# A nanobody against an LprI family protein

The surface this nanobody covers combines strands, adjoining loops and the end of a helix, mixing hydrophobic patches with acidic side chains and exposed backbone. It belongs to a lysozyme inhibitor LprI family protein from an unclassified Methylobacter, possibly one domain of it. All structures and binding effects here are computed, not measured.

Target: MLNHKYILTIFLLLTANFVQAEVSAPSFNCKKATTAVEKTICANDTLARLDRKLGEIWKGFIDASNNDTFISRLRQDQARWIKLRDKCKNDIDCISSAYQQRLAVLGADKKLSVFAGQYEKKDIGIMTVYPTGNKNYLISIQTADPEQGAWTCEITGTATENGNQLLVTVGSDHFTARSIDADTITIDPNTEAFKVAENNCGLNGGFFYTYRKIDWQVSR

Starting binder: EVQLQESGGGLVQAGGSLRLSCAASGSISNFDAMGWYRQAPGKQREVVAVIFSNGWALYVDSVKGRFTISRDNAKNTVYLQMNSLKPEDTAVYYCNVIRRKGGGLGEWGKGTLVTVSS

Modelled complex:
């Protein structure tokens, strides 16, 4: 003899649990959303999650350097991308494709062999590689003396991709960074790289290391 | 020229905590890195932690997980939160700035004494 209330109670609890899913918050305040794209993102859980993931990666790039030129170039490029995204209006598939493509370009997909991303030499330094399009990049490198804390290097430059190499320009100087594999970039010491260090590092400072790409969630 | 003023040292029992502060004034850029250093009796001064203006930090192995360096860029002030203190942490603690280009370390201040009793 099954109690009709008992059966209905079990069913309602199961259906209530399935119905209570919430739309995730994006990286921006949905109460201030005014464009068709923003309103569409705020109403769609998948788009909101893509936006939040992009926002976290973007914050990682912005926080990589206090160099005003680097930050200004990053903000300008993001503003350009937002204008392209906003052409999607309320088309969910257009918006989703724009976010997925942007995340891939910024190095969020570990299966893609791209230069873009954050890299570290554990306990010594961080290298950030930001794509500006057409095989061009912004690079920021920060290293510190691991033994005595007596010097730092702070490198900000532009780069052009040529095969497995980045040809990096720093003011009137240059050096080469080369990809070892999908997650690894190395900077070898040579006369050109030493000149960059001489102009951008404290006495005896260097940045000639092998750097490994880091997961944004792990790099915190 | 940069002037450095350390504070927050004292006597504490093993397992205790202290928070050190260092105010930097004078010719300092918000882009300079800052560091904490210590010198135990009869030993050379050693680096403890370094922090860049963007918050990225480097620690020596002996303090990882116990010490946290932080900074307030608006005040040009660096902090060292020291937890789980051990007798071997007993030293005079100094802060300094690390100039990006050419300059290296600034001049040392008087430091602040930390004594950890067993």
């Amino acid at each position: 003899m099954l109690n009709h209330k008992y059966i209905l109670t079990i069913f309602l609890l199961l259906t209530a649990n399935f119905v209570q899913a919430e739309v995730s918050a994006p990286s921006f305040n949905c109460k201030k959303a005014t464009t068709a794209v923003e309103k569409t993102i705020c109403a769609n859980d998948t788009l909101a999650r893509l936006d939040r993931k992009l926002g976290e990666i973007w914050k990682g790039f912005i926080d990589a350097s206090n160099n005003d030129t680097f930050i200004s170039r990053l903000r300008q490029d993001q503003a350009r991308w937002i204008k392209l995204r906003d052409k999607c209006k309320n088309d969910i598939d257009c918006i989703s494709s724009a976010y997925q493509q942007r995340l891939a370009v910024l190095g969020a997909d570990k299966k893609l062999s791209v230069f873009a991303g954050q890299y570290e030499k554990k306990d010594i330094g961080i290298m950030t590689v930001y794509p500006t399009g057409n095989k061009n990049y912004l690079i920021s490198i920060q290293t510190a003396d691991p033994e005595q804390g007596a010097w730092t290097c702070e490198i900000t430059g532009t780069a052009t991709e040529n095969g497995n190499q980045l040809l990096v320009t720093v003011g009137s100087d240059h050096f080469t960074a080369r990809s070892i594999d999908a997650d690894t970039i190395t900077i070898d010491p040579n006369t050109e790289a030493f000149k960059v260090a001489e102009n951008n590092c404290g006495l005896n400072g260097g940045f000639f290391y092998t750097y490994r790409k880091i997961d944004w969630q792990v790099s915190r | 020229e940069v002037q450095l003023q350390e504070s927050g040292g004292g006597l504490v029992q093993a397992g205790g905590s202290l928070r050190l502060s260092c105010a930097a004034s004078g010719s300092i850029s918000n882009f300079d890195a800052m560091g904490w250093y210590r010198q135990a009796p009869g030993k050379q001064r050693e680096v403890v932690a370094v922090i860049f203006s963007n918050g990225w930090a480097l620690y020596v192995d002996s303090v990882k997980g116990r010490f946290t360096i932080s900074r307030d860029n608006a005040k040009n002030t660096v902090y060292l939160q020291m937890n789980s203190l051990k007798p071997e942490d007993t030293a005079v603690y100094y802060c300094n700035v690390i100039r990006r280009k050419g300059g290296g370390l600034g001049e040392w201040g008087k430091g602040t004494l930390v004594t950890v009793s067993s």

Numbering is sequential along each chain, not by an antibody scheme. Each variant is built on the working design, the best so far, and its replacements are kept only where stated.

## CDR2 and neighbouring CDR1

Q: Binder N54 hydrogen-bonds to target Q142 and the backbone of D63 and A64. Does N54->S help, hurt or do neither?

A: It is predicted to be neutral. Serine rests against target N66 without those bonds, and binder F31, S53 and W56 each lose a contact. The contacts do not explain this tolerance.

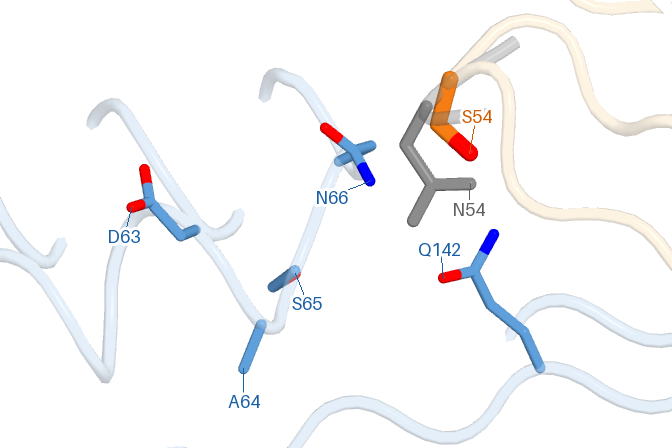
N54->S, old side chain gray and new orange, with target D63, A64, N66 and Q142 in blue. The close-ups each come from a single predicted structure, whose polar contacts are dashed; the text counts only contacts that most of the models share.

Q: Binder F52 packs against target Q142, T143, A144, T152 and E154. Is complex formation favoured or disfavoured by F52->Y?

A: Strongly disfavoured, the prediction says, and no reliable binding arrangement emerges. This closely surrounded ring may lack room for a hydroxyl.

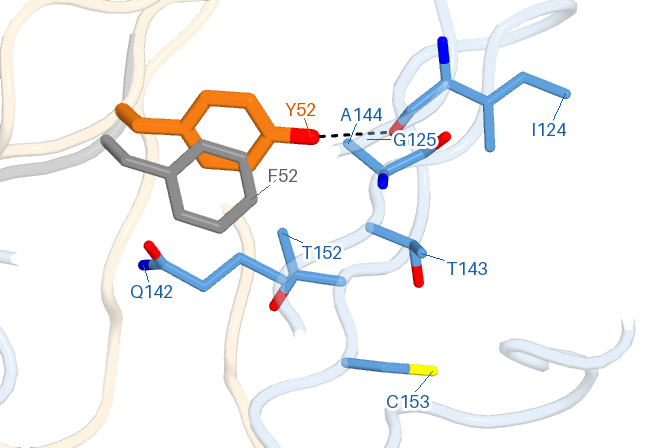
F52->Y with target Q142, T143, A144 and T152.

Q: Binder F31 lies against target N66, A33 grazes T152, and W56 covers I124, G125 and I126. Where does F31->L + A33->R + W56->F stand relative to the working design?

A: Far behind in predicted binding, with no dependable placement. A bulky arginine could crowd target T152, but no replacement can be singled out.

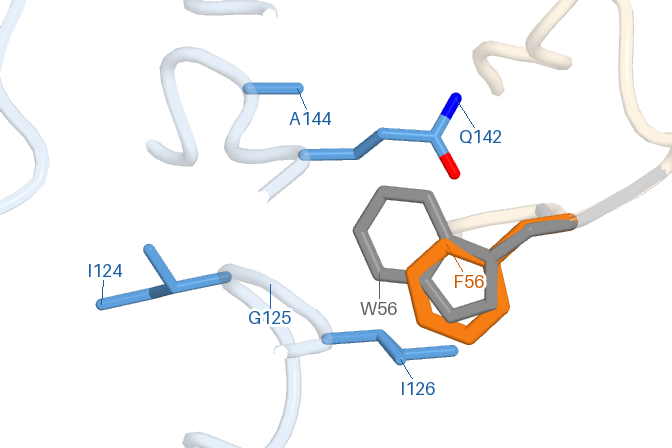
W56->F, overlaid on the earlier pose, with target I124, G125 and I126.

Q: Suppose F31->N alone replaces the binder ring beside target N66. What happens to binding?

A: It is expected to improve, and this becomes the working design. Asparagine only brushes target N66 and E154, so contacts hardly explain the gain. A small amide may suit this polar edge better.

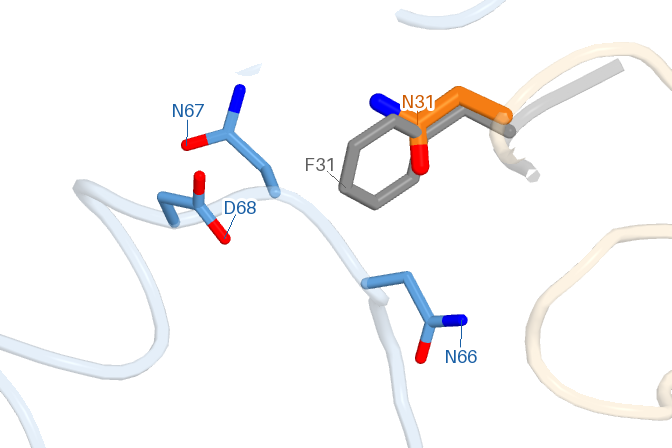
F31->N with target N66, N67 and D68.

## The CDR2 tip

Q: Binder N54 now touches target S65 while still bonding to D63, A64 and Q142. How would you rate N54->S in this setting?

A: It hurts predicted binding. Serine again meets target N66 without the hydrogen bonds, and binder F52 loses contact with target E154. The cost of shortening this side chain apparently depends on the surrounding design.

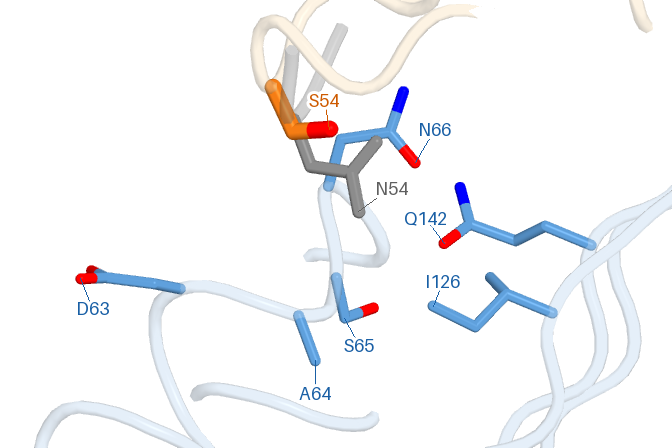
N54->S with target D63, A64, S65, N66 and Q142.

Q: Binder W56 spans target I124, G125 and I126. Does W56->L favour or disfavour the complex?

A: Neither, by prediction. Leucine packs against target I126 and Q142, while binder L58 loses target D123. A smaller hydrophobic group seems sufficient, but the working design keeps tryptophan.

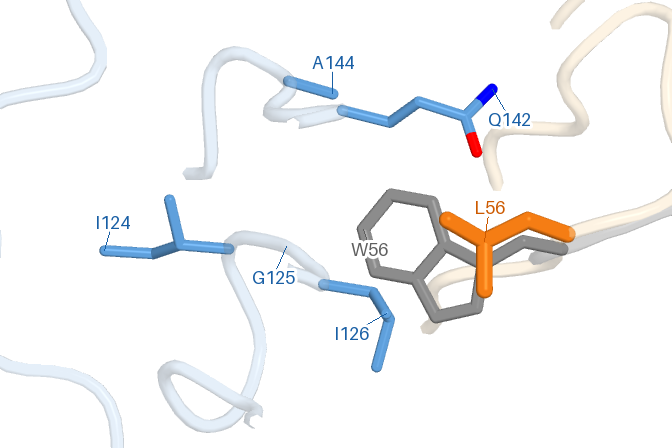
W56->L with target I124, G125, I126 and Q142.

Q: Where does N54->V, replacing the binder amide bonded to target D63, A64 and Q142, stand against the working design?

A: Behind it in modelled binding. Valine keeps the contact with target S65, but its side chain cannot hydrogen-bond, which probably matters among these polar groups.

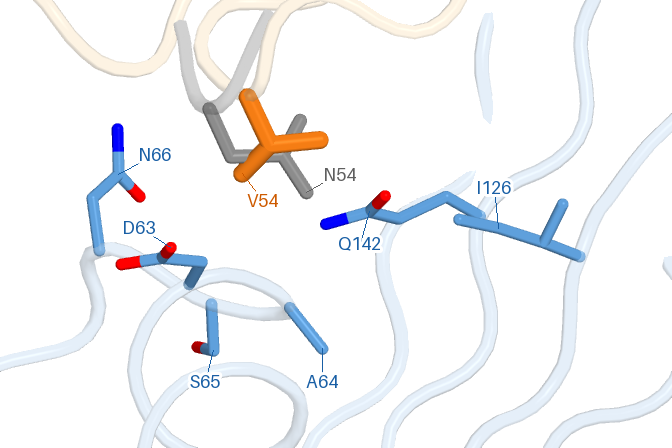
N54->V with target D63, A64, S65 and Q142.

## Across the three binding loops

Q: Binder N31 brushes target N66 and E154, L58 rests on D123, and R99 has no steady partner. What would N31->F + L58->A + R99->S do to binding?

A: It is predicted to weaken greatly, leaving no trustworthy pose. The variant undoes the earlier gain at 31 and trims two other side chains, and their effects cannot be separated.

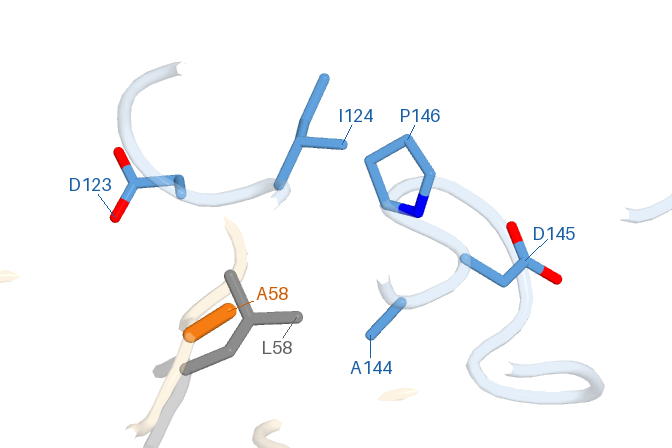
L58->A with target D123, I124 and A144.

Q: Binder I98 packs on target W151 and T152, W56 covers I124 to I126, and N31 skims N66 and E154. Does N31->F + W56->F + I98->V help, hurt or do neither?

A: It hurts badly in the prediction, and the complex is uncertain. Shrinking two hydrophobic contacts may loosen the fit, though the restored F31 could also contribute.

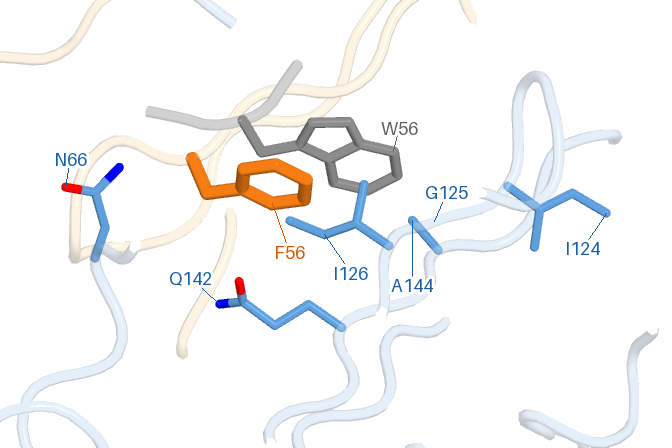
W56->F with target I124, G125, I126 and Q142.

Q: Binder L105 leans on target A150. Is the complex favoured or disfavoured by L105->N?

A: It is computed to be heavily disfavoured, with no convincing arrangement. A polar amide is probably a poor partner for alanine's methyl group, or leucine may help shape CDR3.

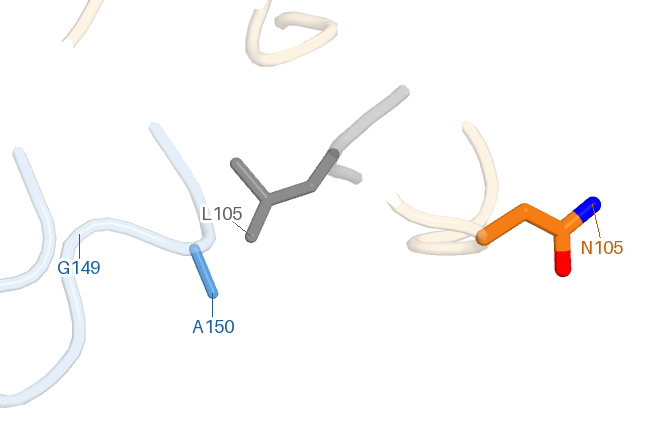
L105->N, overlaid on the earlier pose, with target G149 and A150.

Q: Where does N54->D stand, exchanging the binder amide that bonds to target D63, A64 and Q142 for an acid?

A: Behind the working design in predicted binding. Aspartate touches target N66 and loses the hydrogen bonds. It cannot donate to backbone carbonyls, and target D63 may repel it.

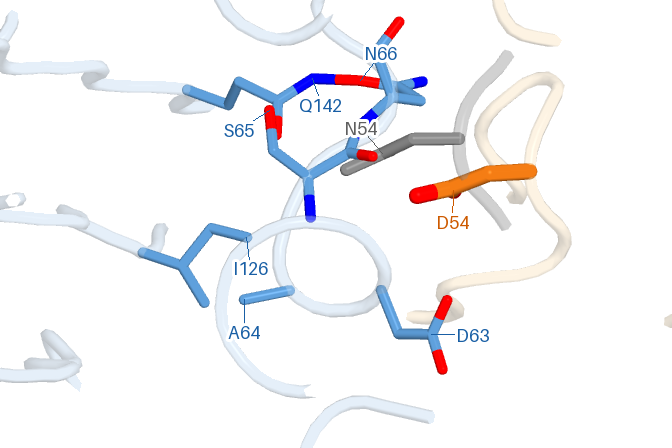
N54->D with target D63, A64, N66 and Q142.

Q: Binder K101 grazes target N199 and C201. Suppose K101->Q is introduced: what happens to binding?

A: Little change is expected. Glutamine just reaches target N199, suggesting that the positive charge contributes little here. Lysine stays.

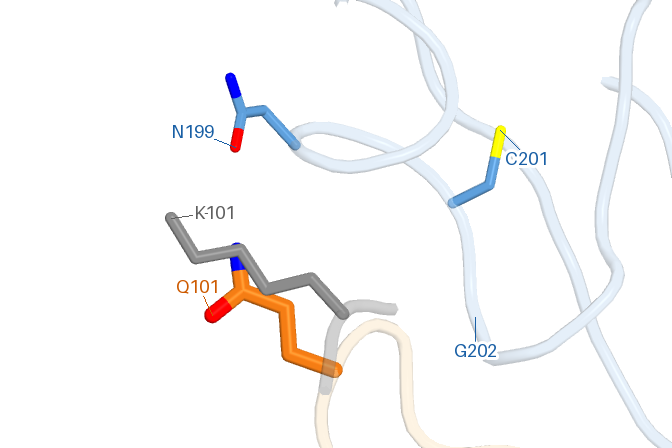
K101->Q with target N199, C201 and G202.

Q: Binder F52 sits on target Q142 to A144, T152 and E154, and N54 bonds to D63, A64 and Q142. Binder R100 forms a salt bridge with target E154 and a backbone bond with G202. How do you rate F52->R + N54->Q + R100->F?

A: It severely hurts predicted binding, and no credible pose remains. Putting a charge in place of the well-packed ring is one plausible cause among three simultaneous changes.

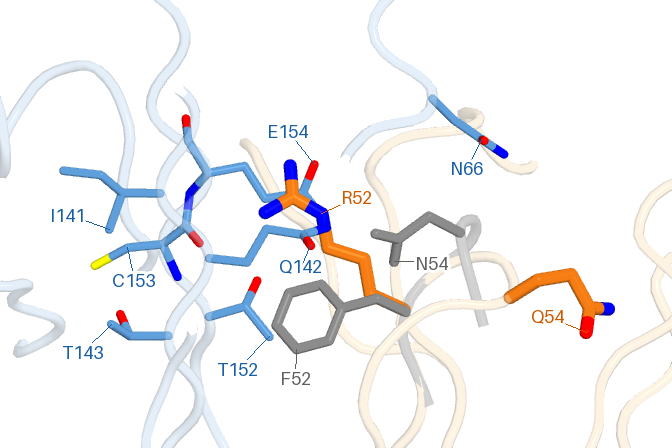
F52->R + N54->Q, overlaid on the earlier pose, with target N66, Q142, T143 and E154.

## CDR3 and its reach toward CDR2

Q: Does R100->G, replacing the binder residue paired with target E154 and G202, favour or disfavour the complex?

A: The prediction favours it, making this the working design. Glycine only skims target T152, C201 and G202, but binder G102 gains a backbone hydrogen bond with target C201. Flexibility may let the loop settle in a way that outweighs the lost salt bridge.

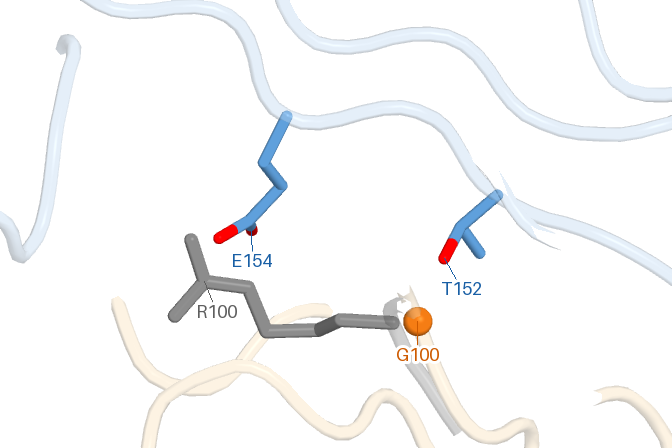
R100->G with target T152 and E154.

Q: Binder N54 now bonds to target D63 and Q142 and touches S65 and N66. Binder W56 covers target G125 and I126, while G106 has no steady contact. Where does N54->S + W56->L + G106->S stand?

A: Ahead in predicted binding, so all three carry forward. S54 keeps both hydrogen bonds, L56 packs on target D63, I126 and Q142, and S106 bonds to the target G149 backbone.

The binder also shifts. Its Y37 trades a bond to the target G149 backbone for one to D145, its V47 leaves target Q148 and G149, and its A33 settles on target T152. Neither CDR2 replacement helped alone earlier, so the gain may come from S106 or from the combined fit.

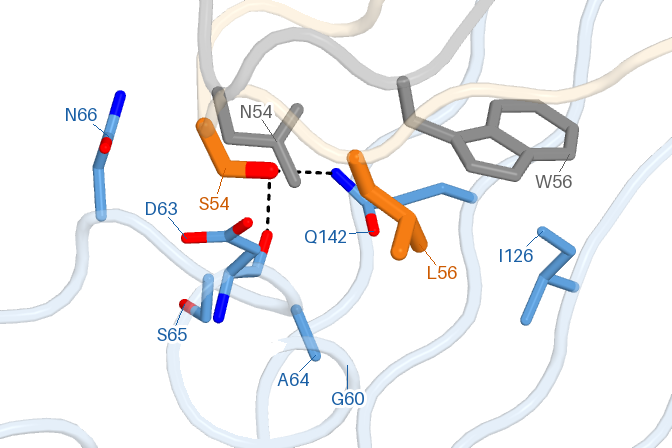
N54->S + W56->L with target D63, S65, I126 and Q142.

Q: Binder L56 meets target D63, I126 and Q142, I98 packs on A144, G149, W151 and T152, and R99 bonds backbone to backbone with T152. What would L56->M + I98->L + R99->G do?

A: Predicted binding weakens sharply. M56 touches target A64 and I126, L98 loses A144, and G99 adds a backbone bond to A150. Binder A33, S53 and L58 lose contacts with target T152, E154 and E120, respectively. The looser fit probably outweighs the added bond, though no single replacement can be blamed.

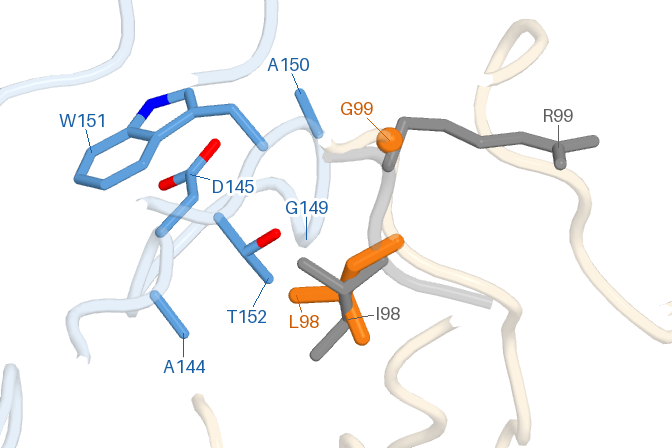
I98->L + R99->G with target A144, G149, W151 and T152.

## What the target wants

The best design carries F31->N + N54->S + W56->L + R100->G + G106->S and is predicted to bind far better than the start.

Final binder: EVQLQESGGGLVQAGGSLRLSCAASGSISNNDAMGWYRQAPGKQREVVAVIFSSGLALYVDSVKGRFTISRDNAKNTVYLQMNSLKPEDTAVYYCNVIRGKGGGLSEWGKGTLVTVSS

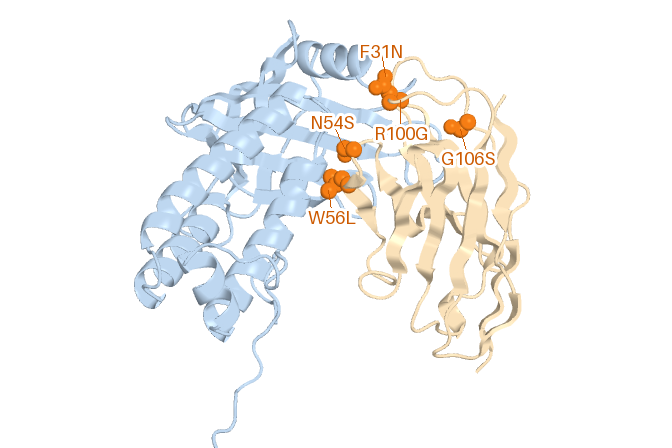
The final complex, target pale blue and binder pale orange, with changed side chains as orange spheres.

The predictions favour a hydrophobic centre, with binder F52 on target Q142 to A144, I98 against W151 and T152, and L56 and L58 around I126. Binder framework residues Y37, V47 and W108 cover the target loop from D145 to G149, and K64 pairs with target E120.

Around that centre they favour small residues and hydrogen bonds to the target's backbone. On the binder, that means asparagine at 31, glycine at 100, and a hydrogen-bond donor at 54, where serine holds its bonds only in the combination with L56 and S106. Position 101 accepts lysine or glutamine.

They disfavour tyrosine at 52, valine or aspartate at 54, and asparagine at 105. Replacements at 33, 58, 98 and 99 fared poorly only in combinations, so their individual effects remain uncertain.